A binder at this site had to cover exposed hydrophobic side chains while accommodating the charged groups and loop backbone around them. The target was a PRC-barrel domain containing protein from an unclassified Jatrophihabitans, and the binder was a nanobody. Nothing here was measured: all structures and outcomes were computed.

Target sequence: MDAADLTCELIGRDVLDAAGQRLGRVDSLYRDFDTPDLAFAAVAMIRRGWRRLVFVPLAGATLGEASVMLRCGALLARRAPQVRPGCGLPVEREADLYRHYDIAYRPRERGAARLLTVGQGKHRR

Starting nanobody: QVQLQESGGGSVQPGGSLTLSCAASGYTFSLYTTGWFRQAPGKENEGVAAISDYGDKTTYADSVKGRFTISRDNAKDTVYLRMNSLKPEDTAIYYCASVIIYIFRPELYKYWGQGTQVTVSS

Backbone model:
Amino acid sequence: MDAADLTCELIGRDVLDAAGQRLGRVDSLYRDFDTPDLAFAAVAMIRRGWRRLVFVPLAGATLGEASVMLRCGALLARRAPQVRPGCGLPVEREADLYRHYDIAYRPRERGAARLLTVGQGKHRR
Amino acid sequence: QVQLQESGGGSVQPGGSLTLSCAASGYTFSLYTTGWFRQAPGKENEGVAAISDYGDKTTYADSVKGRFTISRDNAKDTVYLRMNSLKPEDTAIYYCASVIIYIFRPELYKYWGQGTQVTVSS
């Protein structure tokens, strides 16, 4: 393998909470504009019969053999901002996401998005 | 710009001690796992120790358990490797590296320092 890519390792992997409860699978990955790499995963799950993407932080997560285990519990994760599949998180909801996980948020100039999709082309190979 | 700077390397006799430091800048250090890795001449890069972002989890290679201690000070954006009871086989270039998740696989670490030489000889 030329260079291992954390994106390739994470996409599609089962997501567990801190107690081992399954939340869903990694659908897509996001970086914060000012961080050097990944910050959040969008986790695919079913909510009230519909597919939703729920955003969870990767900080403090542990990579297992077939899963990724979050630092936070399932209750906190399931109450996080969510979007429909194929949608990104609207810029105006970024502050709510960061506040939900107690992560400092600094708006970008001109209302630009701070969360940027990472490696979407990687999972299409 | 992300930077990792190792220091504290040098030469020491077998049985001696050294403490390496890794000073981080250009990113939110307290959100990242940091690991120490080493490469001896003609050998592959190998994991030495890793510490989670909060410092609540640590991993050590079997060859260094009981002799080396990894620690971090998030107020100073610094990770340390205290190396005791050093042996000639510990001679290598030591690198620190960072990644967002807790993992002990060098190929998944994104950001790397330039390395510091540790030499243990009688």

Numbering ran sequentially along each chain, not by an antibody scheme. In the starting model, the binder's CDR3 supplied most of the interface, with I100 and I101 lying against target leucines and alanines, and Y102 pairing its backbone with a target loop.

For the variant with I to F at position 103, in CDR3, binding was expected to be much weaker than the starting design's. Both side chains rested on target L63, but the salt bridge from binder R105 to target E9 disappeared, as did binder E107's contact with target A4. The bulkier ring may have displaced the neighbouring stretch of loop.

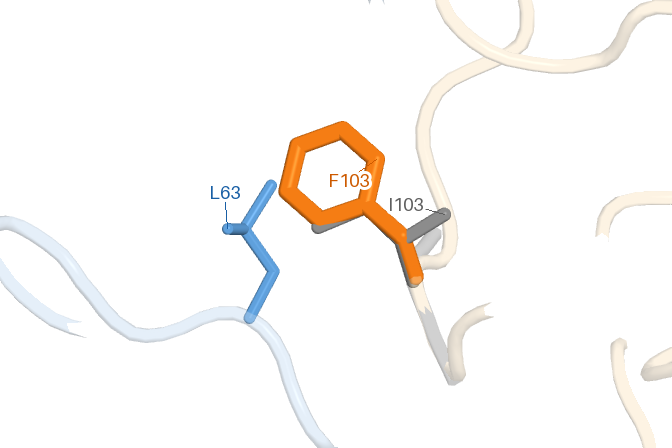
I to F at position 103 beside target L63, with the old side chain gray, the new one orange and the target blue. The close-ups each come from a single predicted structure, whose polar contacts are dashed; the text follows the consensus of the predictions, so the two can differ.

With Y to T at position 32 (CDR1), I to D at 100 and Y to I at 102 in place, the binder was predicted to bind far worse. No reliable pose emerged. Binder I100 had sat against target L38, L58 and A59, where burying a carboxylate would probably be costly, though the mutations could not be judged separately.

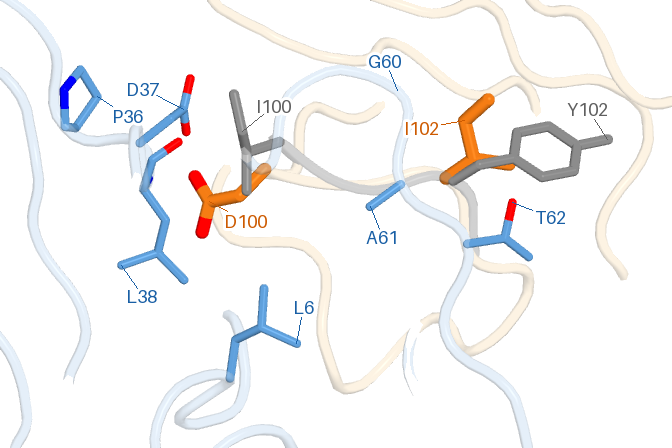
I to D at 100 and Y to I at 102, with target L38, A61 and T62.

Carrying Y to D at position 102 alone, the binder bound worse than the starting design in the prediction. The aspartate kept the backbone hydrogen bond to target A61 but lost the one to L63, and binder K57 let go of target T62. Tyrosine apparently helped hold the two backbones together.

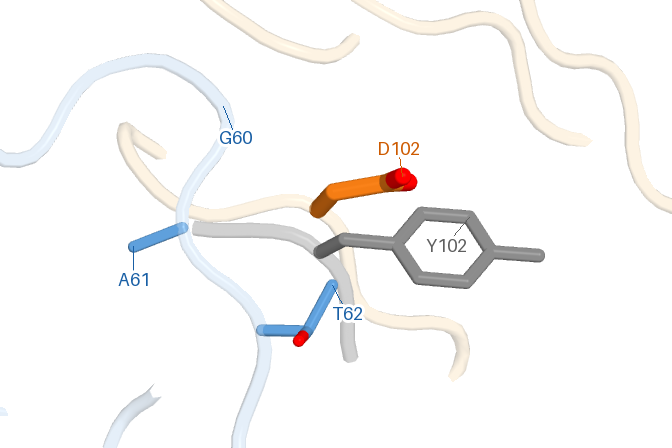
Y to D at 102, with target G60, A61 and T62.

The next mutation was Y to H at position 27, in CDR1, and it gave a tighter predicted binder, now the best design so far. Tyrosine had leaned on target P36, whereas histidine made no lasting contact. Binder Y32 moved from P36 to hydrogen-bond with target D37, and binder I101 reached target T62, so the benefit was probably indirect.

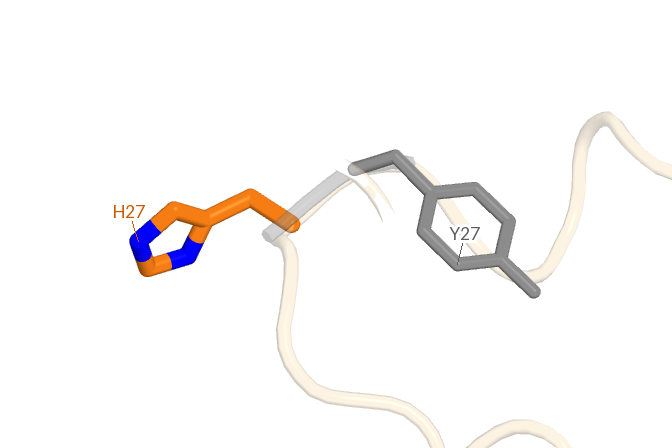
Y to H at 27, with the old binder laid onto the new pose and no target residue near enough to draw.

For Y to L at position 54 (CDR2), I to V at 101 and Y to F at 111 (CDR3), expected binding was on par with the best design so far, which was retained. Leucine still lay against target R71, and valine kept target L6, A61 and L63 but not T62. Hydrogen bonds from binder positions 32 and 111 to target D37 vanished, perhaps offset by binder I100's added packing on target L58 and A59.

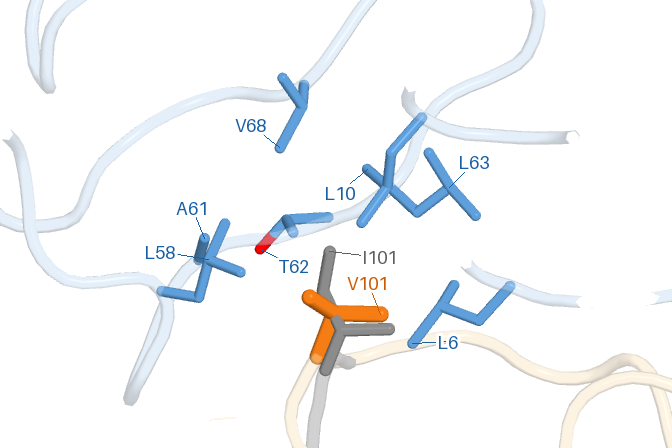
I to V at 101 among target L6, A61, T62 and L63.

With H back to Y at position 27, T to R at 28 and Y to F at 111, predicted binding improved, and all three were carried forward. The restored tyrosine only grazed target T35. Unlike threonine, R28 reached the target, hydrogen-bonding to the backbone of A104 despite the like charge of R106 nearby. Binder F111 gave up a hydrogen bond to target D37 but lay against T35 and D37. No mutation could be credited alone.

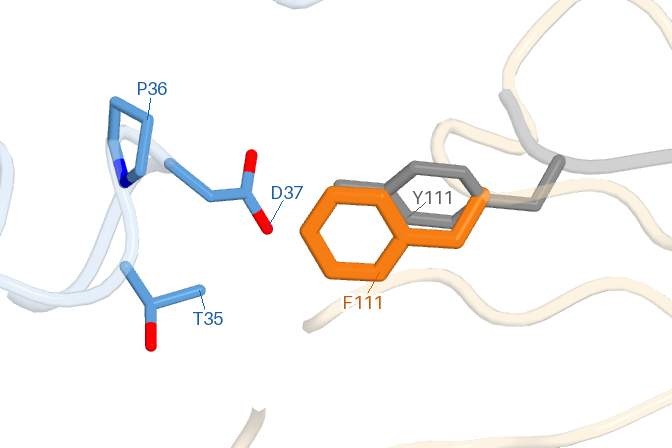
Y to F at 111, with target T35, P36 and D37.

Carrying Y to W at position 27, D to S at 53 (CDR2) and Y to L at 102, the binder was modelled as binding far worse than the best design so far. Tryptophan settled on target P36, while serine kept a hydrogen bond to the target G60 backbone but lost the R71 salt bridge. Leucine, like aspartate earlier, dropped the backbone bond to target L63, a likely contributor.

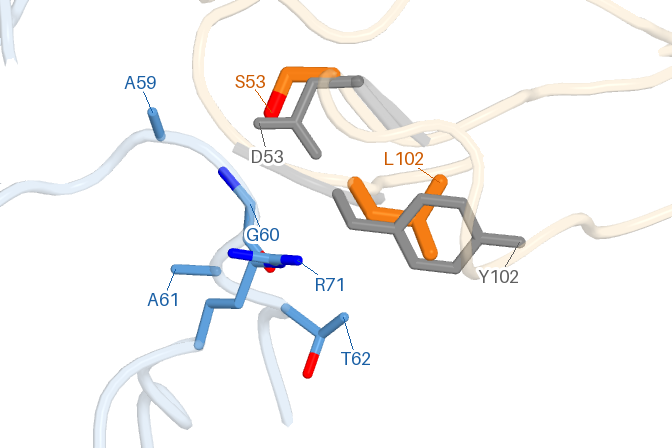
Y to L at 102 and D to S at 53, with target G60, A61, T62 and R71.

The combination of T to M at position 34 (CDR1), D to N at 53 and E to D at 107 (CDR3) gave a tighter predicted binder and became the best design so far. Position 34 made no stable target contact either way. Asparagine surrendered both the bond to target G60 and the R71 salt bridge, so neither seemed essential. Where glutamate had brushed target D5, binder D107 lay against target A4 and formed a backbone hydrogen bond with it. That was a plausible source of the gain, though never isolated.

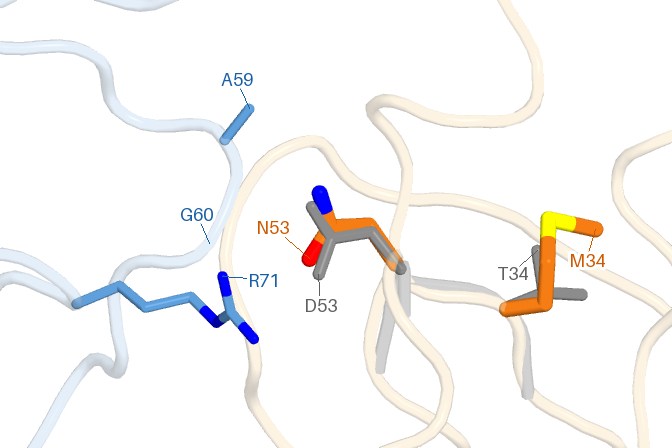
D to N at 53 and T to M at 34, with target A59, G60 and R71.

For D to N at position 56 (CDR2), D to L at 107 and F to V at 111, binding was expected to be weaker than for the best design so far. Asparagine lost aspartate's salt bridge to target R71, leucine lost the backbone bond to target A4, and valine no longer covered target T35 and D37. New backbone bonds from binder I100 apparently did not compensate.

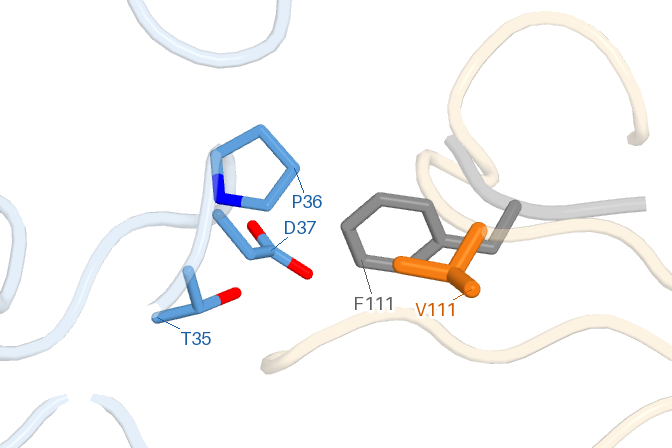
F to V at 111, with target T35, P36 and D37.

With Y to L at position 32, I to E at 101 and Y to H at 102, predicted binding fell sharply. The variant could not be placed with confidence. Binder I101 had nestled among target L6, A61, T62, L63 and V68, a largely nonpolar hollow probably hostile to glutamate, and leucine could not supply Y32's hydrogen bond to target D37.

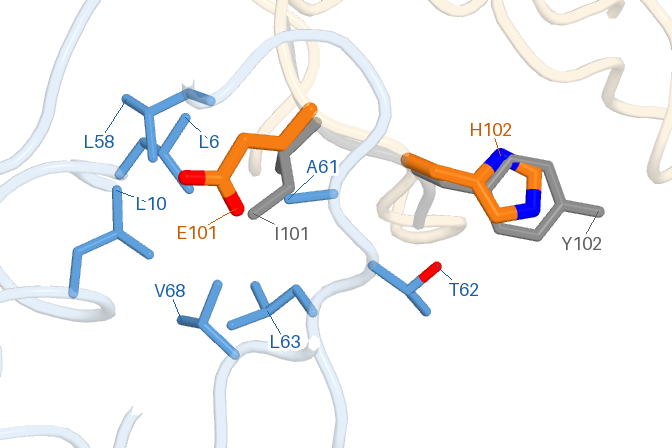
I to E at 101 and Y to H at 102, laid onto the earlier design's pose near target L6, A61 and L63.

Carrying L to I at position 31 (CDR1), I to L at 100 and I to H at 101, the binder was computed to bind far worse than the best design so far. Again the pose was uncertain. Binder L31 had touched target A59 and I103. The first two mutations changed only shape, making the polar histidine the likelier, though unproven, cause.

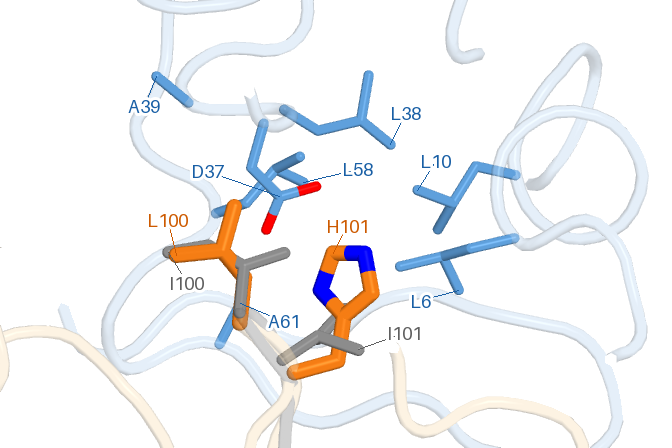
I to H at 101 and I to L at 100, laid onto the earlier design's pose near target L6, L38 and L58.

The single mutation I to A at position 101 produced a much looser predicted binder. Alanine only skimmed target L58 and A61, abandoning L6, T62, L63 and V68, and binder Y32 lost its bond to target D37. Since valine had been tolerated in an earlier combination, the hollow seemed to need nonpolar bulk beyond a methyl group.

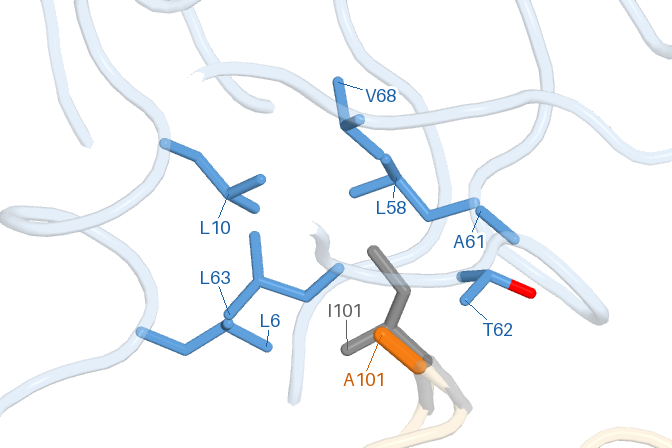
I to A at 101 among target L6, L58, A61, L63 and V68.

For Y to E at position 32, Y to F at 102 and R to I at 105 (CDR3), expected binding was far weaker than for the best design so far. Glutamate put a like charge beside target D37 in place of a hydrogen bond. Phenylalanine lost the backbone bond to target L63, and isoleucine removed the salt bridge to target E9. Each could have contributed.

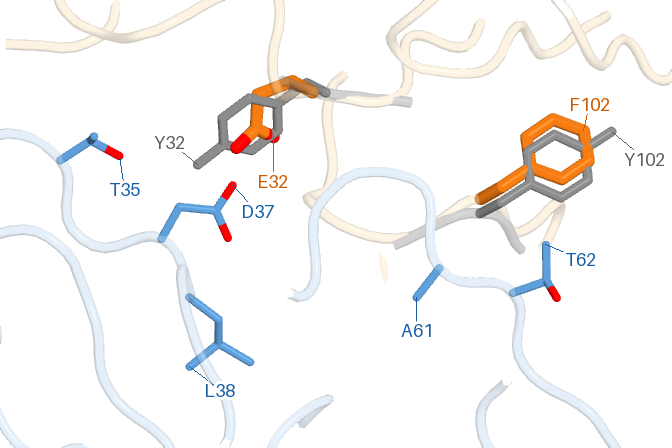
Y to F at 102 and Y to E at 32, with target D37, A61 and T62.

With N to R at position 53, I to R at 103 and L to I at 108 (CDR3), the binder was predicted to bind worse than the best design so far. Binder R53 lay on target A59 and G60, while R103 added hydrogen bonds to the target backbone at L63 and G64 and a salt bridge to E65. However, binder I108 gave up leucine's contacts with target A4, L6 and E9, which may have outweighed those additions.

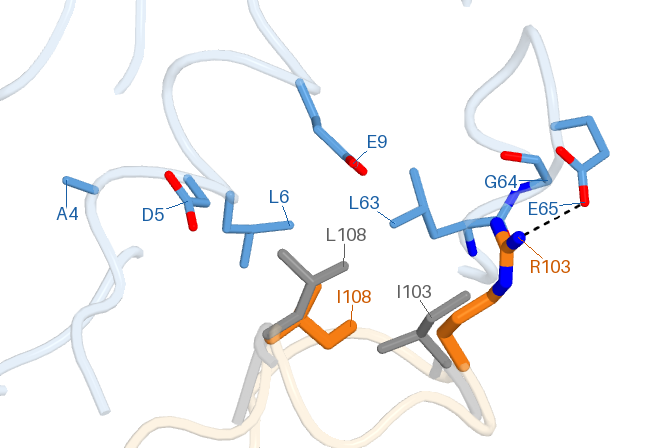
L to I at 108 and I to R at 103, with target A4, L6, E9, L63 and E65.

Carrying I to F at position 100, I to S at 101 and D to I at 107, the binder fared far worse in predicted binding. No trustworthy pose was found. Phenylalanine may have crowded target L38 and L58, and serine was probably too small and polar for the adjacent hollow. Any effect on the target A4 contact could not be separated.

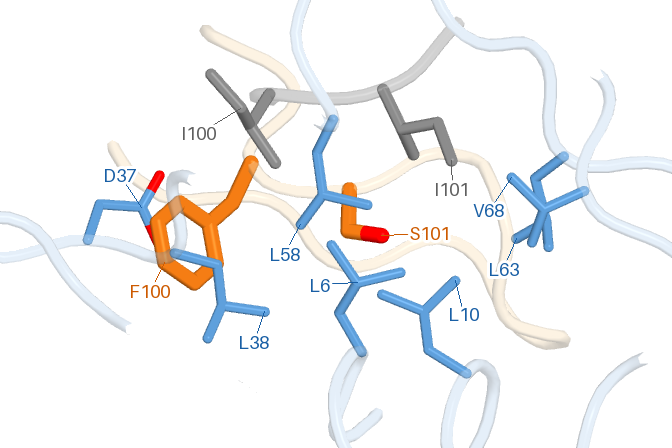
I to F at 100 and I to S at 101, laid onto the earlier design's pose near target L6, L38, L58 and L63.

The best design overall differed from the start by T to R at position 28, T to M at 34, D to N at 53, E to D at 107 and Y to F at 111. Its predicted binding was far better than the start's, and its interface was confidently modelled.

Final nanobody: QVQLQESGGGSVQPGGSLTLSCAASGYRFSLYTMGWFRQAPGKENEGVAAISNYGDKTTYADSVKGRFTISRDNAKDTVYLRMNSLKPEDTAIYYCASVIIYIFRPDLYKFWGQGTQVTVSS

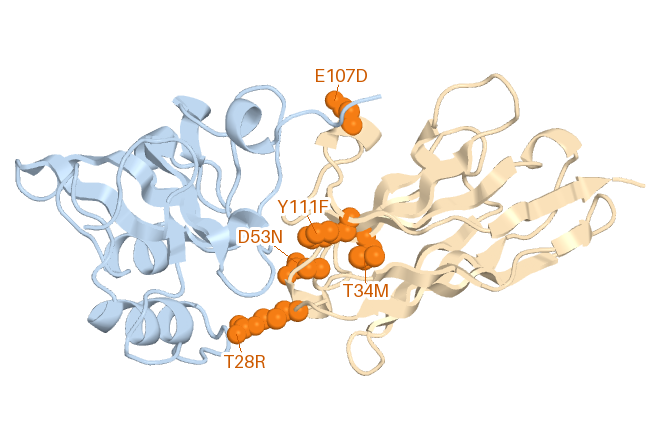
The final complex, with the target pale blue, the binder pale orange and side chains that differ from the start as orange spheres.

The predictions favored a branched hydrophobic core in CDR3: I100 against target L38, L58 and A59, I101 in the hollow around target L6, L63 and V68, and I103 on target L63. They favored tyrosine at binder position 102, the only residue tried there that was seen to keep backbone bonds to both target A61 and L63.

Around that core, on evidence mostly from combined mutations, they favored binder Y32 and F111 at target D37, R105 opposite target E9, D56 opposite target R71, D107 and L108 near target A4, and R28 reaching the target A104 backbone. They disfavored small or polar residues at binder position 101, phenylalanine at 103, and acids at 32, 100 or 102. Extra polar contacts did not rescue variants that lost hydrophobic packing.